# Nanobody variants against a PadR domain protein

The site on this target, a transcription regulator PadR N-terminal domain-containing protein, posed a problem of mixed chemistry. Its largely helical surface set acidic and basic side chains among hydrophobic ones, so a binder had to cover nonpolar patches without stranding the charges beside them. All structures and binding effects described here were computed, not measured.

Target sequence: MMNIEEYMKTEITNKLISTPMKLLLIIGLLYEETQEWPGVSEIYTQINRNTHVWYNWQDFFLQQGLIEIKETKSAVGSTKKIVILTEKGRKIYELLKDCMDRLALIENEK

Starting nanobody: QVQLQESGGGLVQAGGSLRLSCAASGNSFRLNPYGWYRQAPGKEREFVAAITSKGVTTYADSVKGRFTISRDNAKNTVYLQMNSLKPEDTAVYYCASLFQGYWGQGTQVTVSS

Predicted complex (target, then binder):
């Protein structure tokens, strides 16, 4: 299971990234790690199960066309909500990820 | 957790070349930026080169044009190609994972005049 805090330990990156940016990064990083779009429960794990954090931003992401939510069946047959970055969401994710990479370089220069 | 192992150091004459390798174990190699640092006796550790997950590179001025950082995501390995080596390049070279702040144990490079 991916641990976003271990992945993002630099103090500048951790303090400068806003909550909605962290949520978009979580979705994209989980996809890149597993090659599968995450369920909402996997996102909750990354935010210490503070479900209100996700729901504060879910509608904004939907309204701006950054994510889609699809229902599917789990391996045991229960209904599961999958969060998918749209094309626009993926472009924003890639910019944010590149920004984080470059911030890490800056933080570790000299 | 990421573990890093450097190799490829040694003794080389001035003007020569060495290629350092950094084998990374653990998850998410292709998602991480990496860097090379060096420390000469009696000096502070200094930045040498870094590479982002997308392959964008940056270099310290003292090595620009002589050193090349690269990565091979299939082998989970970061490289430092060191050309036109000078005695001033003598140091222990360390690989680091820049997001997590993990470091290898280092590999000695000695450049004789």
């Amino acid at each position: 299971m991916m641990n976003i805090e271990e992945y993002m330990k630099t103090e500048i990156t951790n303090k400068l990234i806003s909550t909605p940016m962290k949520l978009l990064l979580i979705i994209g990083l989980l996809y890149e790690e597993t090659q599968e779009w995450p369920g909402v429960s996997e996102i909750y794990t990354q935010i210490n199960r503070n479900t209100h954090v996700w729901y504060n931003w879910q509608d904004f992401f939907l309204q701006q066309g950054l994510i889609e939510i699809k229902e599917t069946k789990s391996a045991v047959g229960s209904t599961k909500k999958i969060v998918i970055l749209t094309e626009k969401g993926r472009k924003i994710y890639e910019l944010l990820k590149d920004c984080m990479d470059r911030l890490a370089l800056i933080e570790n220069e000299k | 957790q990421v573990q890093l192992q450097e190799s490829g150091g040694g003794l080389v004459q001035a003007g020569g070349s060495l290629r350092l390798s950094c084998a990374a174990s653990g998850n998410s190699f292709r998602l991480n930026p990496y860097g090379w640092y060096r420390q000469a006796p009696g000096k502070e550790r200094e930045f040498v080169a870094a590479i982002t997950s997308k392959g964008v590179t940056t270099y310290a001025d003292s090595v620009k044009g002589r050193f090349t950082i690269s990565r091979d995501n299939a082998k989970n390995t970061v490289y430092l190609q060191m050309n036109s080596l000078k005695p001033e390049d003598t140091a222990v070279y360390y690989c680091a994972s820049l997001f997590q702040g993990y470091w290898g144990q280092g590999t000695q490079v000695t450049v004789s005049s």

Numbering runs sequentially along each chain rather than by an antibody scheme. Each variant was compared with the parent sequence, meaning the best design at that point.

## p.Ser28Thr and p.Ser53Gly

I'd call p.Ser28Thr with p.Ser53Gly a loser for predicted binding. In the parent, CDR1 Ser28 hydrogen-bonded to target Glu33, and CDR2 Ser53 to target Lys97 and Asp101. The variant could not be placed reliably. Glycine lacks serine's hydroxyl, a plausible cost, though the mutations were not separated.

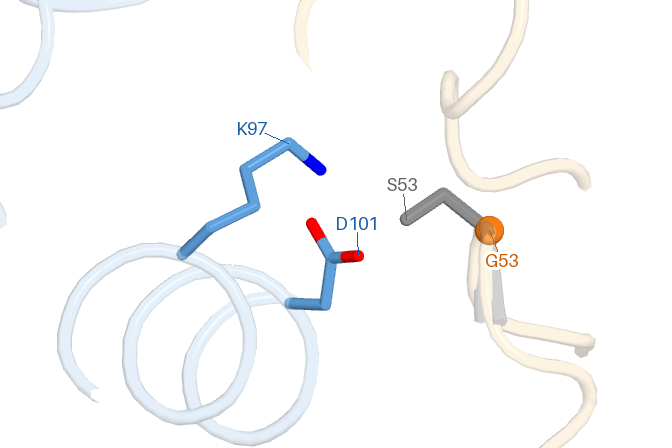
Binder p.Ser53Gly with target Lys97 and Asp101; close-ups show the old side chain gray, the new one orange and target residues blue. Throughout, dashed lines are the polar contacts of just the one model drawn; some don't hold up in repeat predictions, and the text doesn't count them.

## p.Phe99Tyr

Following p.Phe99Tyr, the complex was predicted to be more stable. The CDR3 ring still lay against target Tyr7, Met100, Asp101 and Ala104. It gave up backbone hydrogen bonds with target Lys9 and Thr10, but now bonded to the Asp101 side chain and the Met100 and Asp101 backbone. The added hydroxyl probably suited the polar rim of this patch. The variant became the parent sequence.

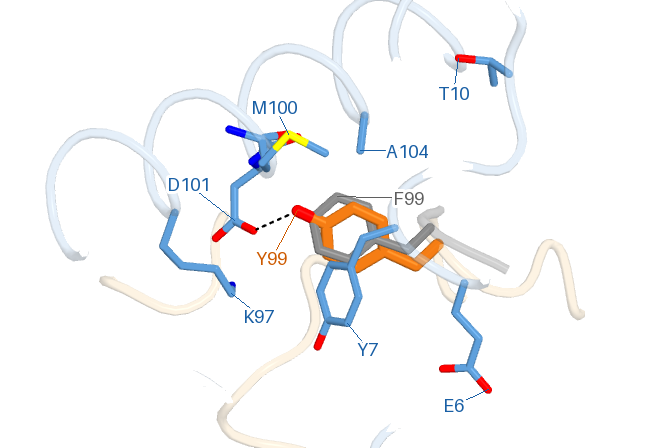
Binder p.Phe99Tyr with target Tyr7, Met100, Asp101, Ala104 and neighbors.

## p.Asn32Pro and p.Leu98Lys

Under p.Asn32Pro and p.Leu98Lys, the modelled interface became much weaker. CDR1 Asn32 had only grazed target Tyr7, while CDR3 Leu98 had rested on target Ala104, Leu105 and Asn108. No dependable pose emerged. Proline may have constrained the loop, or lysine may have brought charge onto a largely nonpolar patch.

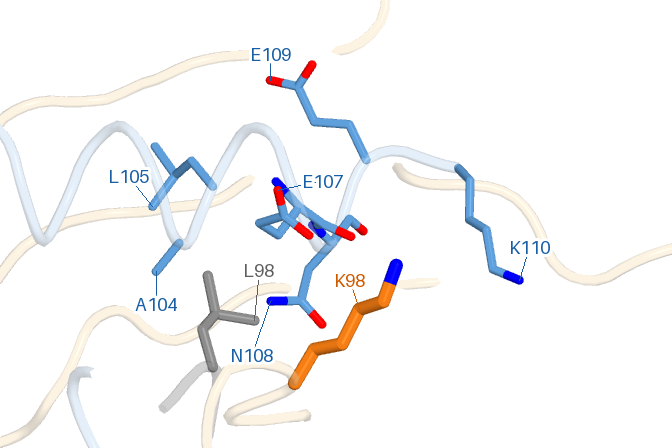
Binder p.Leu98Lys, overlaid on the parent's pose, near target Ala104, Leu105 and Asn108.

## p.Leu31Tyr and p.Asn32Phe

The p.Leu31Tyr, p.Asn32Phe variant had far weaker predicted binding than the parent sequence. CDR1 Leu31 had leaned on target Glu32 and bonded through its backbone to target Lys97. Adjacent rings might have crowded the loop, but the variant's placement was too uncertain to tell.

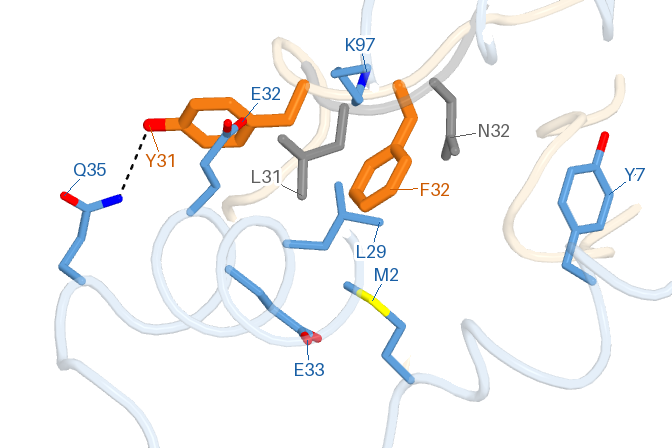
Binder p.Leu31Tyr and p.Asn32Phe among target Tyr7, Leu29, Glu32 and Lys97.

## p.Asn32Val

I'd count p.Asn32Val as a loss for predicted binding. Valine packed against target Tyr7, which asparagine had only brushed, while binder Gln100 lost its hydrogen bond to target Glu6. Added nonpolar contact was not enough, perhaps because asparagine better supported the loop's shape.

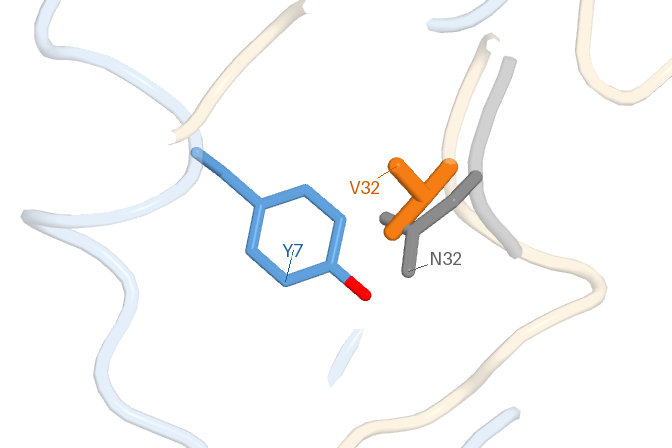
Binder p.Asn32Val beside target Tyr7.

## p.Leu31His and p.Pro33Ser

Following p.Leu31His and p.Pro33Ser, the computed complex was much less stable. In CDR1, Leu31 had contacted target Glu32 and Pro33 had sat against target Asp101. The variant had no trustworthy pose. Both replacements were more polar, and losing proline may also have loosened the loop.

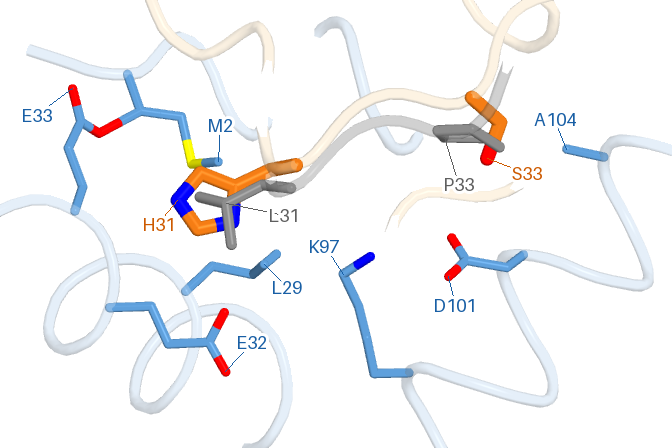
Binder p.Leu31His and p.Pro33Ser near target Glu32, Lys97 and Asp101.

## p.Leu31Ile and p.Ser53Asn

With p.Leu31Ile and p.Ser53Asn, the predicted interface weakened. Binder Ile31 kept leucine's contacts and added target Tyr7, but binder Asn53 lost serine's hydrogen bonds to target Lys97 and Asp101. Binder Arg30 also lost its salt bridge to target Glu32. The missing polar bonds offered a likely explanation, though neither mutation was tested alone.

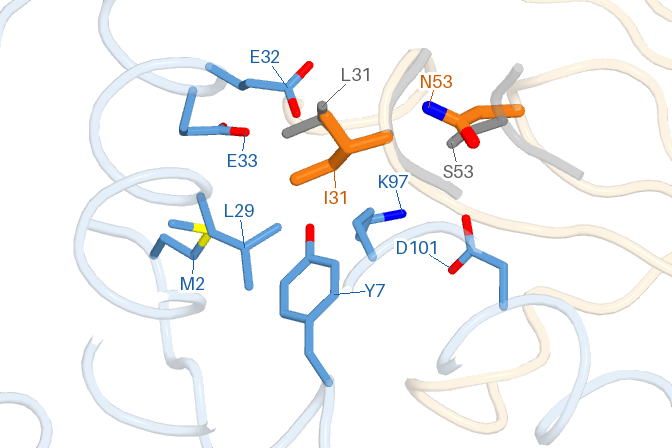
Binder p.Leu31Ile and p.Ser53Asn with target Tyr7, Glu32, Lys97 and Asp101.

## p.Arg30Glu and p.Tyr99Glu

For the p.Arg30Glu, p.Tyr99Glu variant, predicted binding fell far below the parent's. CDR1 Arg30 had paired with target Glu32, and CDR3 Tyr99 had bonded to target Asp101. No reliable pose was found. Each mutation put an acid where the parent faced an acid, making repulsion a reasonable inference.

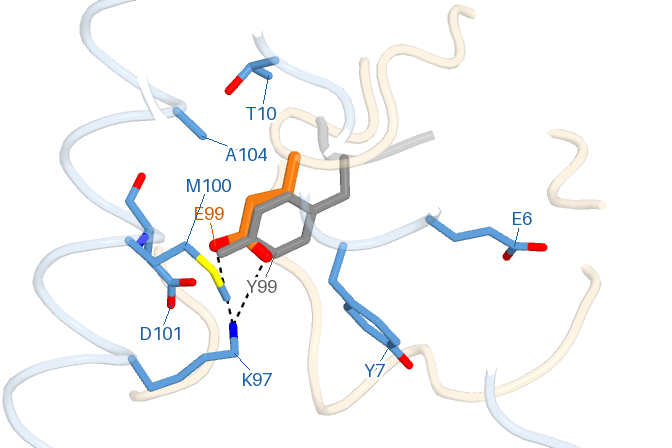
Binder p.Tyr99Glu near target Tyr7, Met100, Asp101 and Ala104.

## p.Pro33Asn and p.Leu98Met

I'd call p.Pro33Asn with p.Leu98Met a heavy loser for modelled binding. Binder Asn33 gained a hydrogen bond to target Asp101, while binder Met98 kept target Leu105 and Asn108 but lost Ala104. Binder Ser53 lost its backbone bond to Asp101, and binder Tyr99 its packing on target Met100. Small shifts may have unsettled these neighbors.

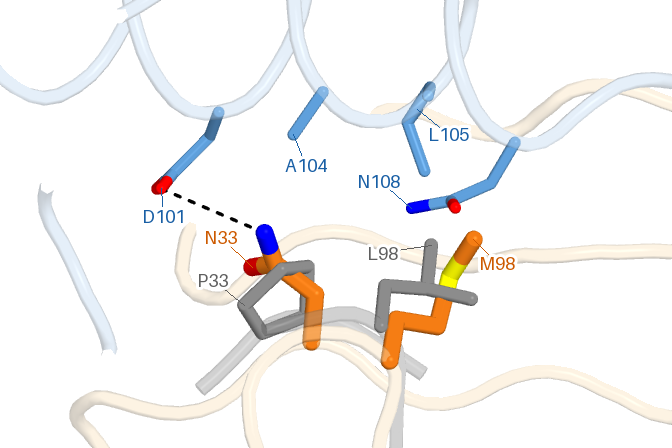
Binder p.Leu98Met and p.Pro33Asn with target Asp101, Ala104, Leu105 and Asn108.

## p.Ser28Asn and p.Leu98Gly

Following p.Ser28Asn and p.Leu98Gly, the modelled complex was more stable. Binder position 28, by now only skimming target Glu33, came to pack against target Met2 and Tyr7. Binder Gly98 gave up most of leucine's contact with target Ala104, Leu105 and Asn108.

Elsewhere, binder Pro33 reached target Leu105 as binder Thr52 and Thr58 left it. Framework Tyr37 moved its hydrogen bond from the target's Asn108 backbone to that of Leu105, and CDR2 Lys54 gained a salt bridge to target Glu32. Removing bulk may have let the nanobody settle differently, although credit belonged to the pair. Both mutations were carried forward.

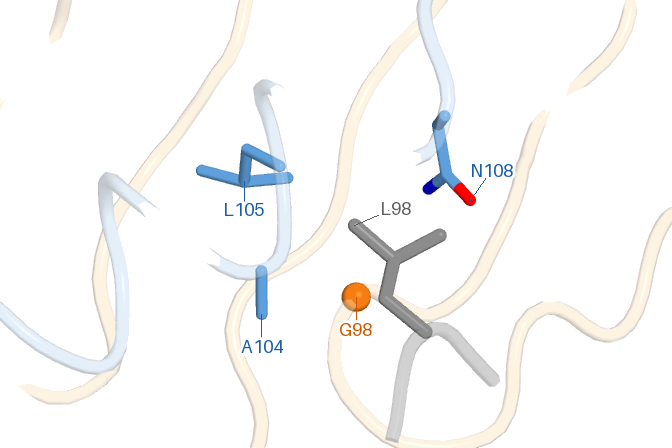
Binder p.Leu98Gly opposite target Ala104, Leu105 and Asn108.

## p.Asn27Ser and p.Ser53Lys

Under p.Asn27Ser and p.Ser53Lys, the computed interface became much weaker. CDR1 position 27 made no lasting contact either way. Binder Lys53 formed salt bridges with target Glu32 and Glu94, but lost serine's hydrogen bonds to target Lys97 and Asp101, and binder Lys54 lost its bridge to Glu32. The new lysine may have displaced its neighbor while abandoning a useful anchor.

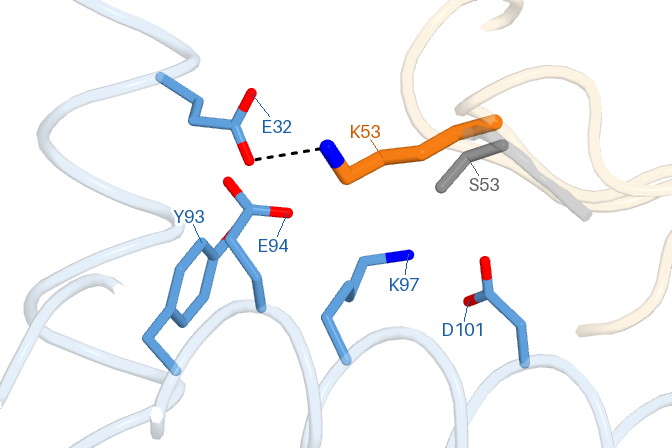
Binder p.Ser53Lys among target Glu32, Glu94, Lys97 and Asp101.

## p.Tyr99Thr

The p.Tyr99Thr variant was predicted to bind more weakly than the parent sequence. Threonine kept contact with target Tyr7 but lost target Met100, Ala104 and all bonding to Asp101. Its hydroxyl apparently needed the reach and surface of a ring.

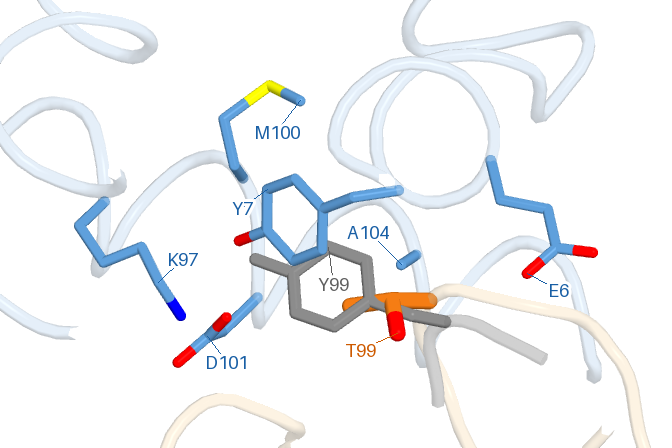
Binder p.Tyr99Thr with target Tyr7, Met100, Asp101 and Ala104.

## p.Arg30Gly and p.Tyr34Asn

I'd rate p.Arg30Gly with p.Tyr34Asn a loser for predicted binding. Binder Gly30 lost arginine's salt bridge and hydrogen bond to target Glu32, while CDR1 position 34 remained marginal to target Leu105. The lost charge pair was the visible cost, though the tyrosine might also have supported the loop.

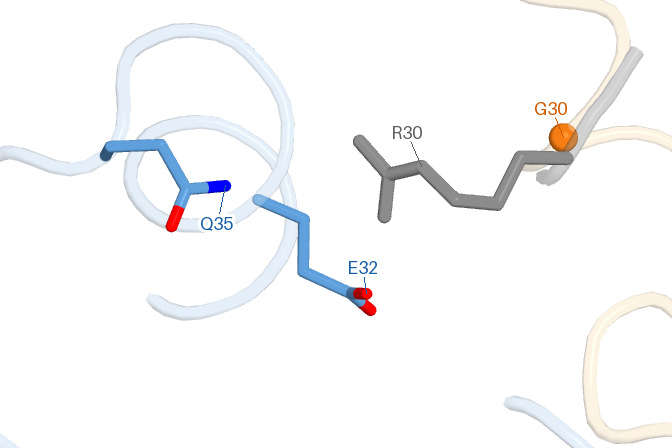
Binder p.Arg30Gly near target Glu32 and Gln35.

## p.Leu31Phe and p.Ser97Leu

Following p.Leu31Phe and p.Ser97Leu, predicted stability dropped sharply. Binder Phe31 retained leucine's contacts with target Glu32 and Lys97 and added target Met2 and Glu33. CDR3 Leu97 preserved serine's backbone bond to target Asn108. These contacts did not explain the decline.

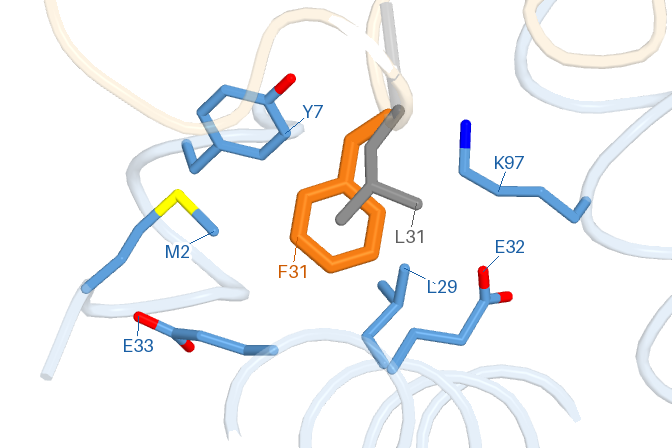
Binder p.Leu31Phe with target Met2, Glu32, Glu33 and Lys97.

## p.Val56Thr and p.Thr58Arg

Under p.Val56Thr and p.Thr58Arg, the predicted interface became stronger. Both CDR2 positions had been at the fringe of contact. Binder Thr56 now hydrogen-bonded to target Asp98, and binder Arg58 formed a salt bridge with target Glu109. Binder Thr52 also engaged Asp98, and the backbone of binder Asn32 bonded to target Tyr7. Supplying partners for these acids probably helped, and the pair entered the parent sequence.

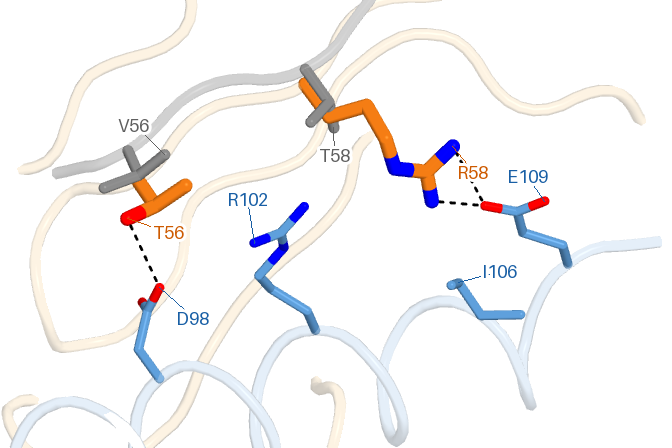
Binder p.Val56Thr and p.Thr58Arg with target Asp98, Arg102 and Glu109.

## p.Asn32Phe and p.Gly98Tyr

The p.Asn32Phe, p.Gly98Tyr variant showed much weaker computed binding than its parent. Binder Phe32 traded a backbone bond to target Tyr7 for packing on Met2 and Tyr7, and binder Tyr98 covered target Ala104, Leu105 and Asn108. Binder Asn28 and Leu31 lost their packing on Tyr7, suggesting that the added bulk had shifted CDR1.

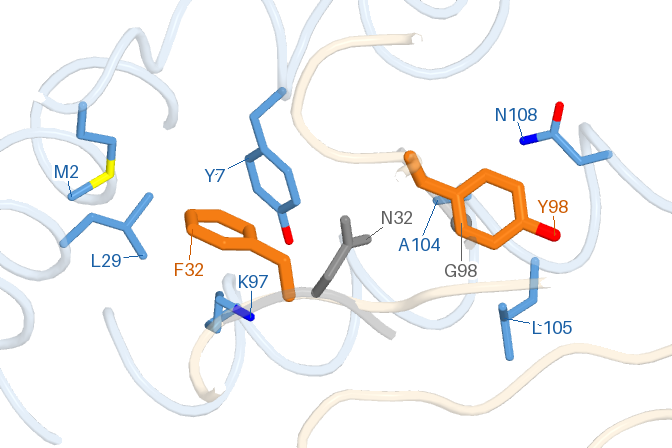
Binder p.Gly98Tyr and p.Asn32Phe with target Met2, Tyr7, Ala104, Leu105 and Asn108.

## p.Arg30Ser and p.Gly98Leu

I'd call p.Arg30Ser with p.Gly98Leu a major loss for predicted binding. Binder Ser30 lost arginine's hold on target Glu32. Binder Leu98 again met target Leu105 and Asn108, but binder Asn28, Leu31 and Asn32 all lost contacts with target Tyr7. The missing charge, the restored bulk or both may have been responsible.

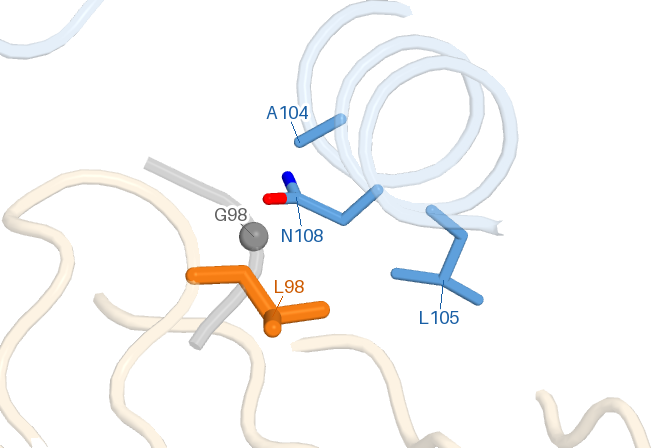
Binder p.Gly98Leu facing target Ala104, Leu105 and Asn108.

## What this target wants from a binder

The best design combined p.Ser28Asn, p.Val56Thr, p.Thr58Arg, p.Leu98Gly and p.Phe99Tyr. Its predicted binding was far better than the starting nanobody's, and its interface was modelled with confidence.

Final sequence: QVQLQESGGGLVQAGGSLRLSCAASGNNFRLNPYGWYRQAPGKEREFVAAITSKGTTRYADSVKGRFTISRDNAKNTVYLQMNSLKPEDTAVYYCASGYQGYWGQGTQVTVSS

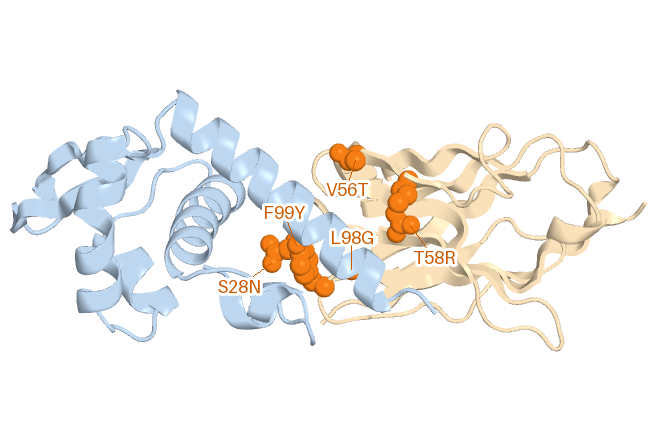
The whole final complex, with the target pale blue, the binder pale orange and side chains that differ from the start as orange spheres.

The predictions favored a hydroxyl-bearing ring at binder position 99, lying over target Met100 and Ala104 and bonding to Asp101. This was the best-isolated preference, since tyrosine beat both phenylalanine and threonine in single mutations. They also favored small, polar Ser53 on the binder, spanning target Lys97 and Asp101.

The target's acids were best met by positive charges and hydroxyls: binder Arg30 at Glu32, Lys54 at Glu32 and Glu94, Arg58 at Glu109, and Thr52 and Thr56 at Asp98. In CDR1, binder Asn28, Leu31 and Asn32 gathered around target Tyr7, while binder Pro33 lay against target Asp101 and Leu105. Glycine was favored at binder position 98, though always judged alongside another change.

The predictions argued against placing acids opposite acids, removing binder Arg30, Pro33 or Ser53, and putting rings at binder positions 31, 32 or 98. Most of that evidence came from paired mutations, so individual blame remained uncertain. Extra packing at a mutated position often accompanied weaker predicted binding, so a new contact was best judged together with what its neighbors lost.